Interviewer: The target is the ferrous iron transporter FeoA-like domain-containing protein from Halothiobacillus.

Target sequence: MLALSQLLSRSDTPAMPHTSSQHSHAPSASFGIGLAVRGSHVRVVGLTGEHPALAKRLEGMGIHAGSELEILQREGGALIVRIGSSRVALGAGMVHKIVVTAQS

Starting minibinder: SFNGEELEEIIRRLLRRGMGEDSLADVRIIARAIKELKRMKESGASEEEIEKQKIFIRSVIEQAYEEYPEEAEELEREYEEVAN

The predicted pose of the binder on its target:
């Protein structure tokens, strides 16, 4: 499993030139969980930088890279999600820091 | 029981500190979840459902402690009055 902090806080990822691919990217491109719509399923990619206390807290909730979440409800900037049989609230501060991909 | 005046005072204090409305979502989630817990106990929800609700409320209160420790303590006291 890849370390969460290595995916988002860096701009030095070896990447394809941006300008050569101007059409919409694949739906599985990563995005902030705050953009996920109610009823959708997402998979956690990582965090926006190094947040060891948040990572530990998420792990205690059963959330790590690769976790599948169902979006149950939006409350302002916060989300209520399902992980297996459990509900978890992701406060606005957490939502801003979590990167996901769409899950089909 | 937790009432609307207590919630409104917490919200006003946070707004005076310059907190954005996104930051207040945690407070609203906690308040609604405490109210739901009370309703679940009054309607005879299963012990499993009640325990899941308690775990949920505690997790959001822990998030609130990171940003609003004084308000989180107030919300926790309200939670404990319903949970016990």
């Amino acid at each position: 499993m890849l370390a969460l902090s290595q995916l988002l806080s860096r701009s030095d990822t070896p990447a394809m030139p941006h300008t050569s691919s101007q059409h919409s990217h694949a739906p599985s491109a990563s995005f902030g969980i705050g953009l996920a719509v109610r009823g959708s399923h997402v998979r956690v990619v990582g965090l926006t930088g190094e947040h060891p206390a948040l990572a530990k807290r998420l792990e205690g909730m059963g959330i790590h890279a690769g976790s599948e979440l169902e979006i149950l409800q939006r409350e302002g900037g916060a989300l209520i999600v399902r992980i297996g049989s459990s509900r978890v609230a992701l406060g606005a501060g957490m939502v801003h820091k979590i990167v996901v991909t769409a899950q089909s | 029981s937790f009432n609307g005046e207590e919630l409104e005072e917490i919200i006003r204090r946070l707004l005076r500190r310059g907190m954005g409305e996104d930051s207040l979502a945690d407070v609203r989630i906690i308040a609604r979840a405490i109210k739901e817990l009370k309703r679940m106990k009054e309607s005879g929800a299963s012990e499993e459902e009640i325990e899941k609700q308690k775990i949920f409320i505690r997790s959001v209160i822990e998030q609130a402690y990171e940003e609003y420790p004084e308000e989180a303590e107030e919300l926790e006291r309200e939670y404990e009055e319903v949970a016990n």

Designer: All structures and changes in binding described here are predictions, not measurements.

Interviewer: The first step is p.Ile29Leu, where the binder's helix 2 rests against target Glu75. What happens?

Designer: Predicted binding is reduced, and no reliable pose emerges. Leucine is similarly hydrophobic, so isoleucine's particular shape probably matters.

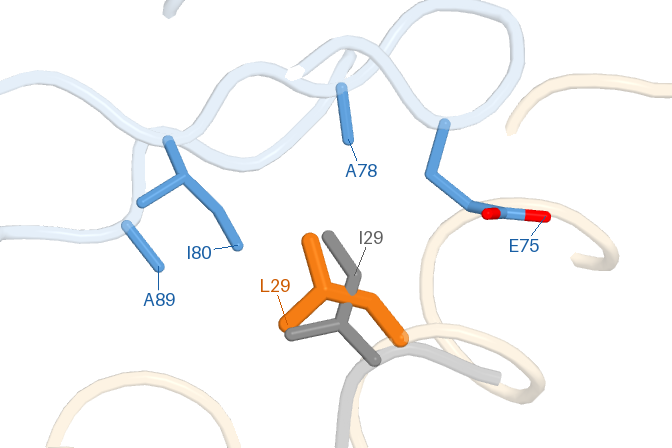
Close-up of p.Ile29Leu, old side chain gray and new orange, with target Glu75, Ala78, Ile80 and Ala89 in blue. In every panel, a dashed line is a polar contact in that particular model; a bond that most other predictions lack is treated as absent in the text.

Interviewer: And p.Ile29Asn + p.Phe56Trp? Binder Phe56, on helix 3, lies against the target's strand residues Ile80, Arg87 and Ala89.

Designer: That ranks far worse than the start, with no dependable placement. Added polarity at 29 or bulk at 56 could be responsible.

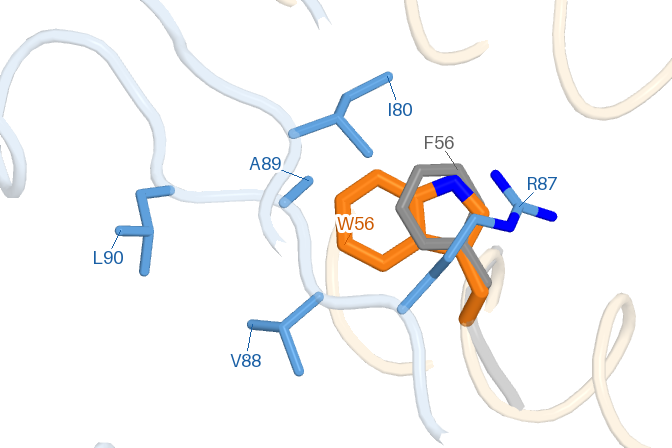
The p.Phe56Trp replacement, overlaid on the earlier pose, with target Ile80, Arg87 and Ala89.

Interviewer: What about p.Ile29Glu + p.Phe56Trp, at those same contacts?

Designer: Predicted binding is greatly reduced, and the pose is uncertain. Glutamate might repel target Glu75, but its effect cannot be separated from tryptophan's.

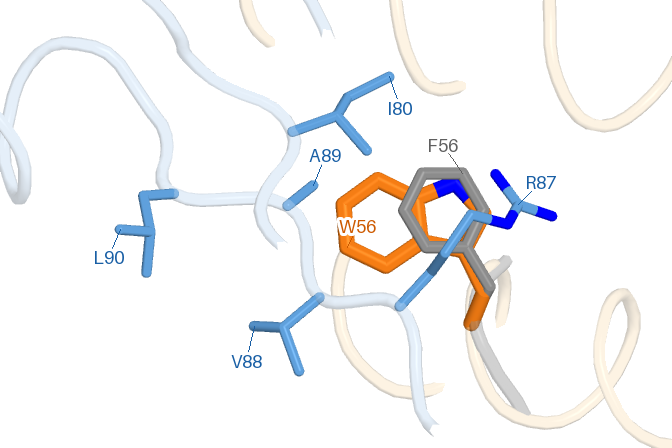
This variant's p.Phe56Trp, overlaid on the earlier pose, with target Ile80, Arg87 and Ala89.

Interviewer: Next, p.Glu80Arg reverses a charge on helix 4, at a position with no steady target contact.

Designer: Predicted binding is essentially unchanged. Arginine finds no lasting partner either, which probably explains it. The starting design remains the incumbent, the best so far.

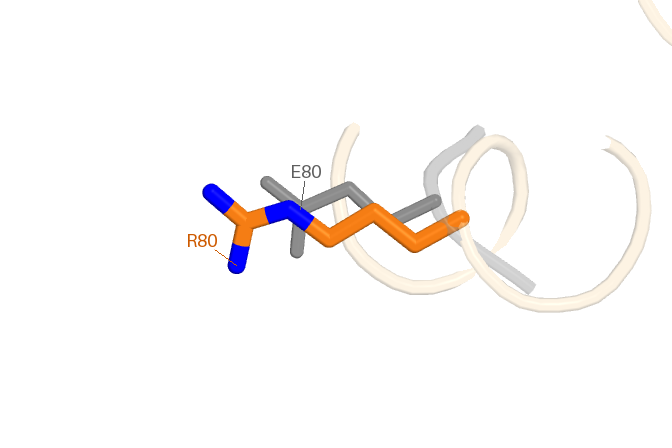
Close-up of p.Glu80Arg, with no target residue near enough to draw.

Interviewer: How does p.Ser23Asp + p.Arg32Tyr fare? On helix 2, Ser23 has no regular contact, while Arg32 forms a salt bridge with target Glu75.

Designer: It ranks worse and has no convincing pose. Tyrosine cannot supply that bridge's positive charge, a plausible cause, though aspartate may contribute.

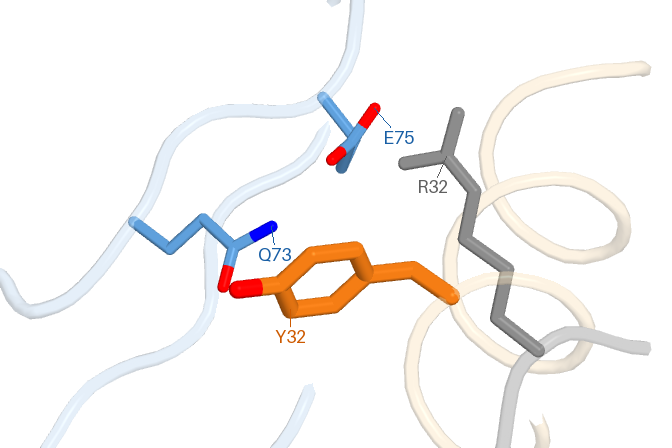
Close-up of p.Arg32Tyr with target Gln73 and Glu75.

Interviewer: Then p.Ala25Gly removes a helix 2 methyl group where the binder meets target Glu75.

Designer: Predicted binding is improved, making this the incumbent. Gly25 only grazes target Glu75 and Ala78, but binder Asp22 gains a backbone-to-backbone hydrogen bond with target Gly77. Losing the methyl may let the helix approach that loop.

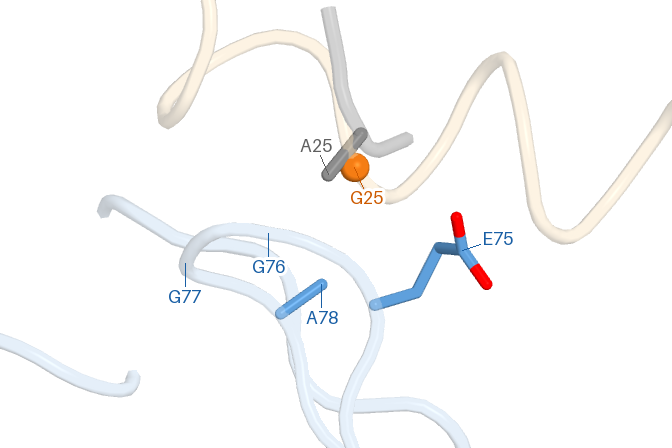
Close-up of p.Ala25Gly with target Glu75, Gly76, Gly77 and Ala78.

Interviewer: What of p.Asp26Leu + p.Glu73Lys? Asp26, on helix 2, just brushes target Ala78, and Glu73, on helix 4, has no stable contact.

Designer: It ranks far better, and both replacements are carried forward. Leu26 sits against target Gly91, while Lys73 remains unengaged. Leucine plausibly covers this loop glycine without the cost of burying a charge, though neither replacement is tested alone.

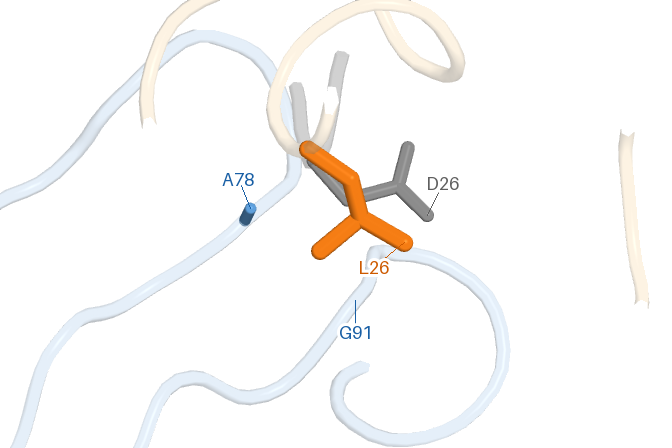
Close-up of p.Asp26Leu with target Ala78 and Gly91.

Interviewer: Now p.Gly25Arg + p.Val60Phe. Binder Gly25 skims target Glu75 and Ala78, and Val60, on helix 3, touches target Ala89.

Designer: Predicted binding is sharply reduced, with no trustworthy pose. Both side chains grow considerably, so either could crowd the interface.

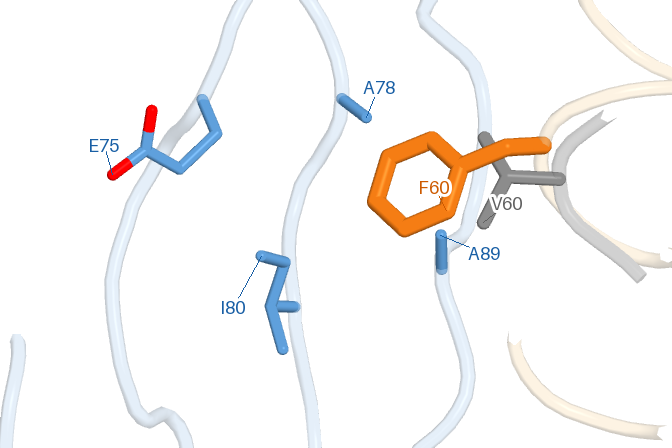
Close-up of p.Val60Phe with target Glu75, Ala78, Ile80 and Ala89.

Interviewer: And p.Lys52Tyr + p.Phe56Trp? On helix 3, Lys52 lacks a steady partner, while Phe56 now covers target Ile80, Arg87, Val88 and Ala89.

Designer: The pair ranks far worse despite new contacts. Tyr52 leans on and hydrogen-bonds to target Arg87, binder Gln63 bonds to target Arg57, and binder Leu26 and Glu67 reach target Ala78 and Gly91, respectively. However, Trp56 misses target Ala89, binder Gln53 loses its hydrogen bond to Arg87, and Gln63 leaves target Met61 and the Ala89 backbone. The larger rings may shift the helix away from more valuable interactions.

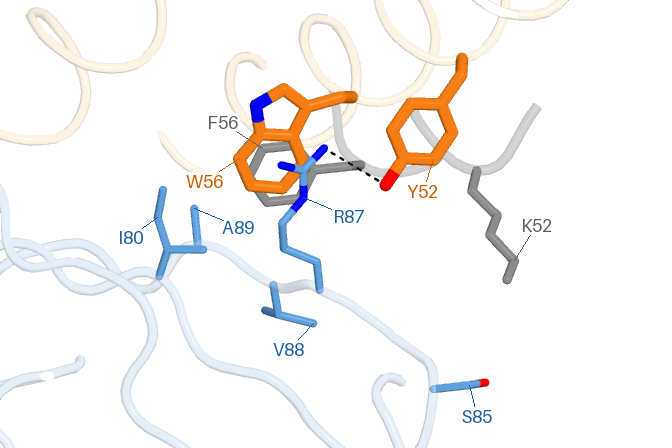
Close-up of p.Lys52Tyr + p.Phe56Trp with target Ile80, Arg87, Val88 and Ala89.

Interviewer: Consider p.Ile29Lys + p.Glu66Ile. Binder Ile29 now touches target Glu75 and Ile80, and Glu66, on helix 3, makes a salt bridge with target Arg57.

Designer: Predicted binding is much reduced, and placement is unreliable. The likely costs are a charge beside hydrophobic Ile80 and the missing bridge, in unknown proportions.

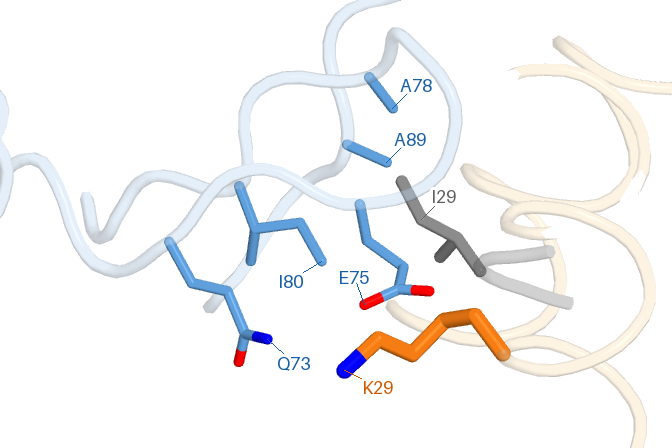
Close-up of p.Ile29Lys with target Glu75, Ala78 and Ile80.

Interviewer: What about p.Asp22Asn + p.Gln63Met? Binder Asp22 holds target Gly77. On helix 3, Gln63 contacts target Met61 and Met94 and hydrogen-bonds to the backbone of Ala89 and Gly91.

Designer: This step ranks worse. Asn22 keeps the backbone bond. Met63 rests on target Ala89 and Met94 without glutamine's hydrogen bonds, and binder Arg28 loses contact with target Glu75. That suggests the amide at 63 matters, without isolating it.

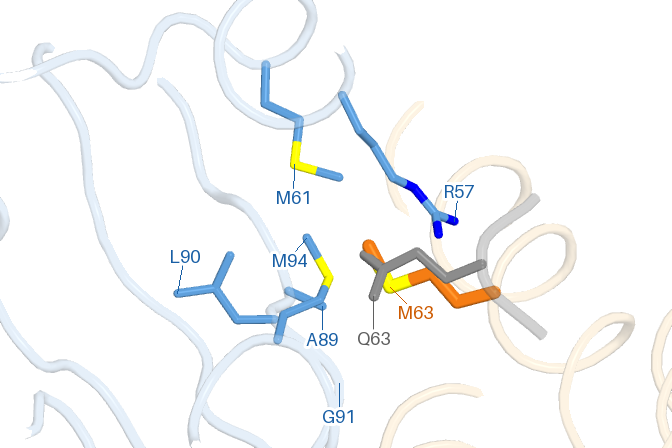
Close-up of p.Gln63Met with target Met61, Ala89, Gly91 and Met94.

Interviewer: Next is p.Asp22Leu + p.Phe56Asn, changing the residues facing the target's Gly77 loop and its strands.

Designer: It ranks far worse, with no settled pose. Asparagine probably cannot match the ring's broad nonpolar contact, while leucine's share is unclear.

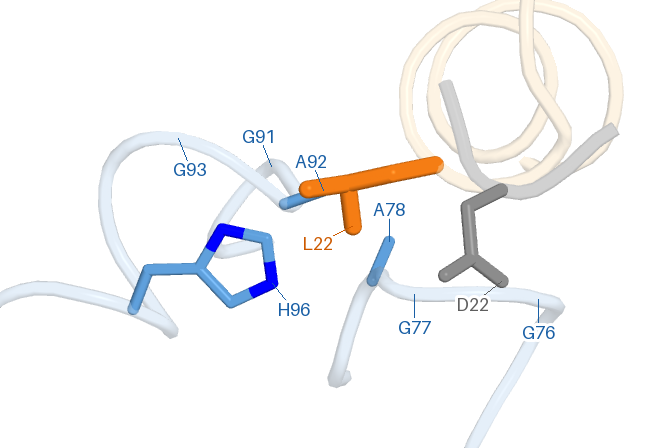
The p.Asp22Leu replacement, overlaid on the earlier pose, with target Gly77, Ala78 and Gly91.

Interviewer: How about p.Lys52Glu + p.Phe56Val, exchanging the unengaged lysine and the ring on those strands?

Designer: Predicted binding is greatly reduced, and the arrangement is doubtful. Valine is hydrophobic but perhaps too small to span the patch. The charge reversal could also matter.

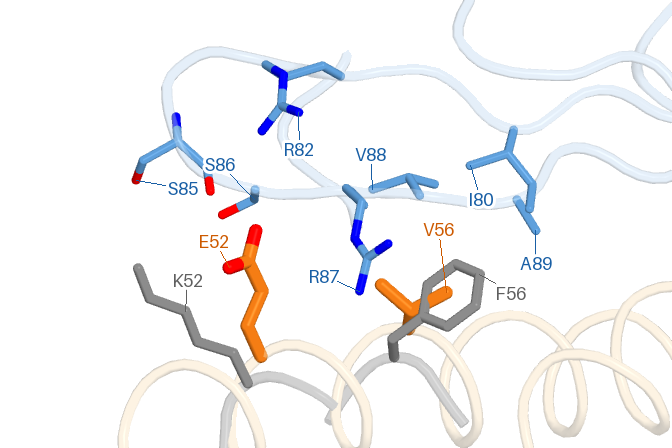
Close-up of p.Lys52Glu + p.Phe56Val with target Ile80, Arg82, Arg87 and Ala89.

Interviewer: And p.Lys52Asp + p.Phe56Asp, putting acids at those positions near target Arg87?

Designer: That ranks far worse too, without a credible pose. Any attraction to arginine apparently fails to compensate for the ring.

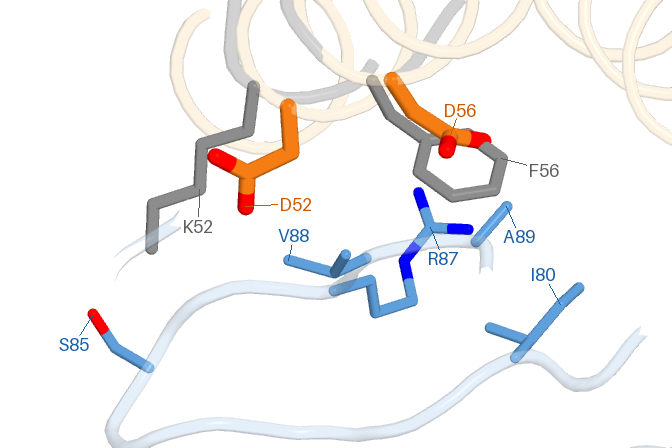
The p.Lys52Asp + p.Phe56Asp pair, overlaid on the earlier pose, with target Ile80, Arg87 and Ala89.

Interviewer: Then p.Arg17Ser + p.Phe56Ser replaces the same ring and a helix 1 arginine with no persistent target contact.

Designer: Predicted binding is strongly reduced, leaving the placement unresolved. Serine probably leaves the strand patch uncovered, although an effect from position 17 remains possible.

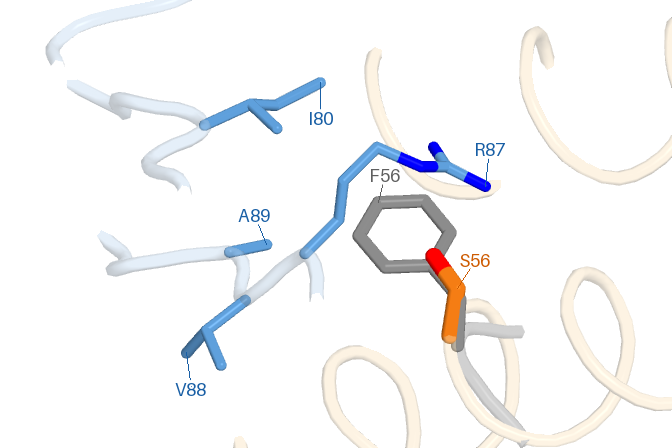
The p.Phe56Ser replacement, overlaid on the earlier pose, with target Ile80, Arg87 and Ala89.

Interviewer: What does p.Gly25Gln + p.Gln63Arg do? It changes the glycine beside target Glu75 and the glutamine bonded to the target's backbone.

Designer: The design ranks far worse, and no clear pose appears. Glutamine may crowd position 25, while arginine may disrupt those bonds or repel target Arg57.

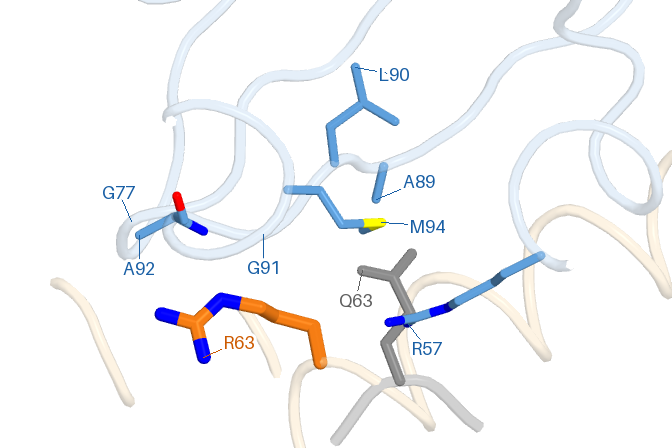
Close-up of p.Gln63Arg with target Arg57, Ala89, Gly91 and Met94.

Interviewer: Now p.Val60Ser + p.Glu67Thr, both on helix 3. Val60 touches target Ala89, and Glu67 has no consistent partner.

Designer: Predicted binding is improved, and both join the incumbent. Ser60 scarcely reaches Ala89, and Thr67 makes no steady contact. The contacts do not explain this gain.

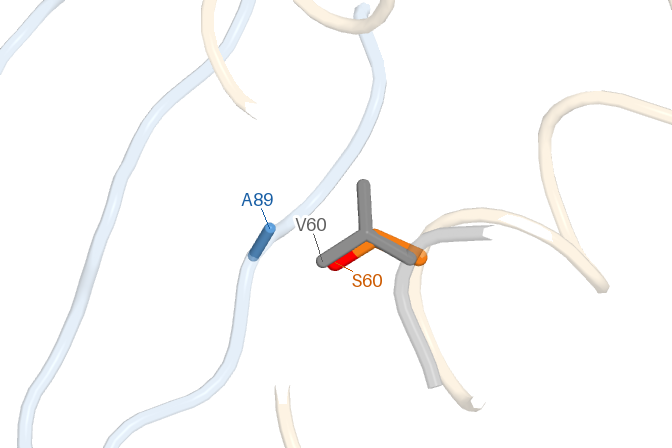
Close-up of p.Val60Ser with target Ala89.

Interviewer: And p.Phe56Glu alone, replacing the ring against target Ile80, Arg87, Val88 and Ala89?

Designer: It ranks far worse. Glu56 contacts Arg87 and forms a salt bridge with it, but loses the ring's other partners. Broad coverage seems worth more here than a charge pair.

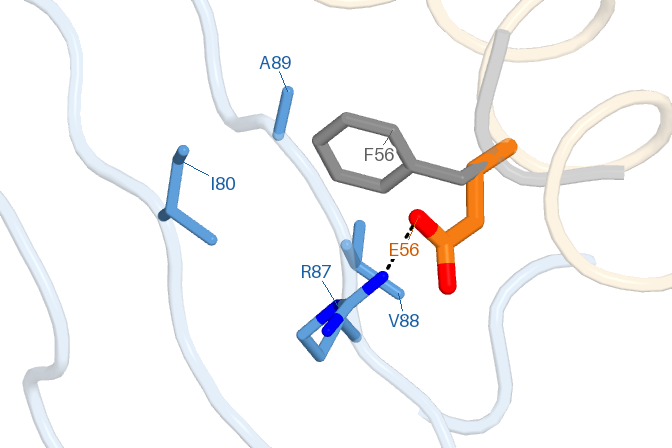
Close-up of p.Phe56Glu with target Ile80, Arg87, Val88 and Ala89.

Interviewer: Which design ranks best overall?

Designer: The one carrying p.Ala25Gly + p.Asp26Leu + p.Val60Ser + p.Glu67Thr + p.Glu73Lys. It ranks far better than the start, with a confidently predicted interface.

Final sequence: SFNGEELEEIIRRLLRRGMGEDSLGLVRIIARAIKELKRMKESGASEEEIEKQKIFIRSSIEQAYETYPEEAKELEREYEEVAN

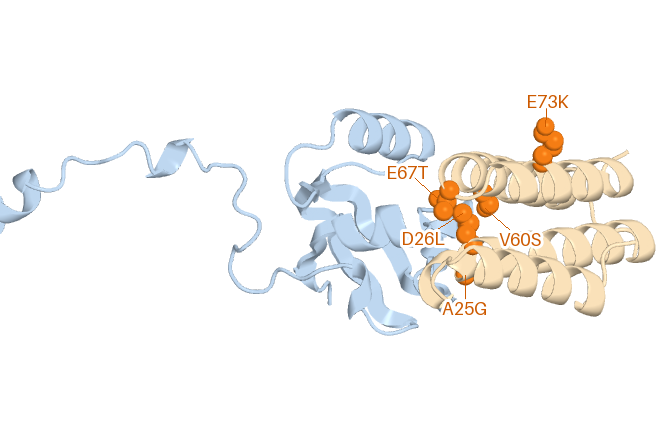
The final complex, target pale blue and binder pale orange, with side chains that differ from the start as orange spheres.

Interviewer: So what does this target want from a binder?

Designer: On helix 3, the predictions favor phenylalanine at 56 across target Ile80, Arg87, Val88 and Ala89, and glutamine at 63 bonding to the backbone of target Ala89 and Gly91. Flanking these, binder Gln53 hydrogen-bonds to target Arg87, and acidic Glu66 pairs with target Arg57.

On helix 2, they favor tiny Gly25, which seems to let the Asp22 backbone reach target Gly77, and branched Ile29 against target Glu75 and Ile80. Binder Arg28 also rests on Glu75, and Arg32 pairs with its charge. Hydrophobic Leu26 over target Gly91 and small Ser60 near target Ala89 belong to the best design, though each arrives with another replacement.

The predictions argue against giving up Phe56 or reshaping Ile29. Less directly, since the evidence comes from paired replacements, they also discourage bulk at 25 or 60, removing either salt bridge, and sacrificing the hydrogen bonds of Gln63, even for new contacts elsewhere.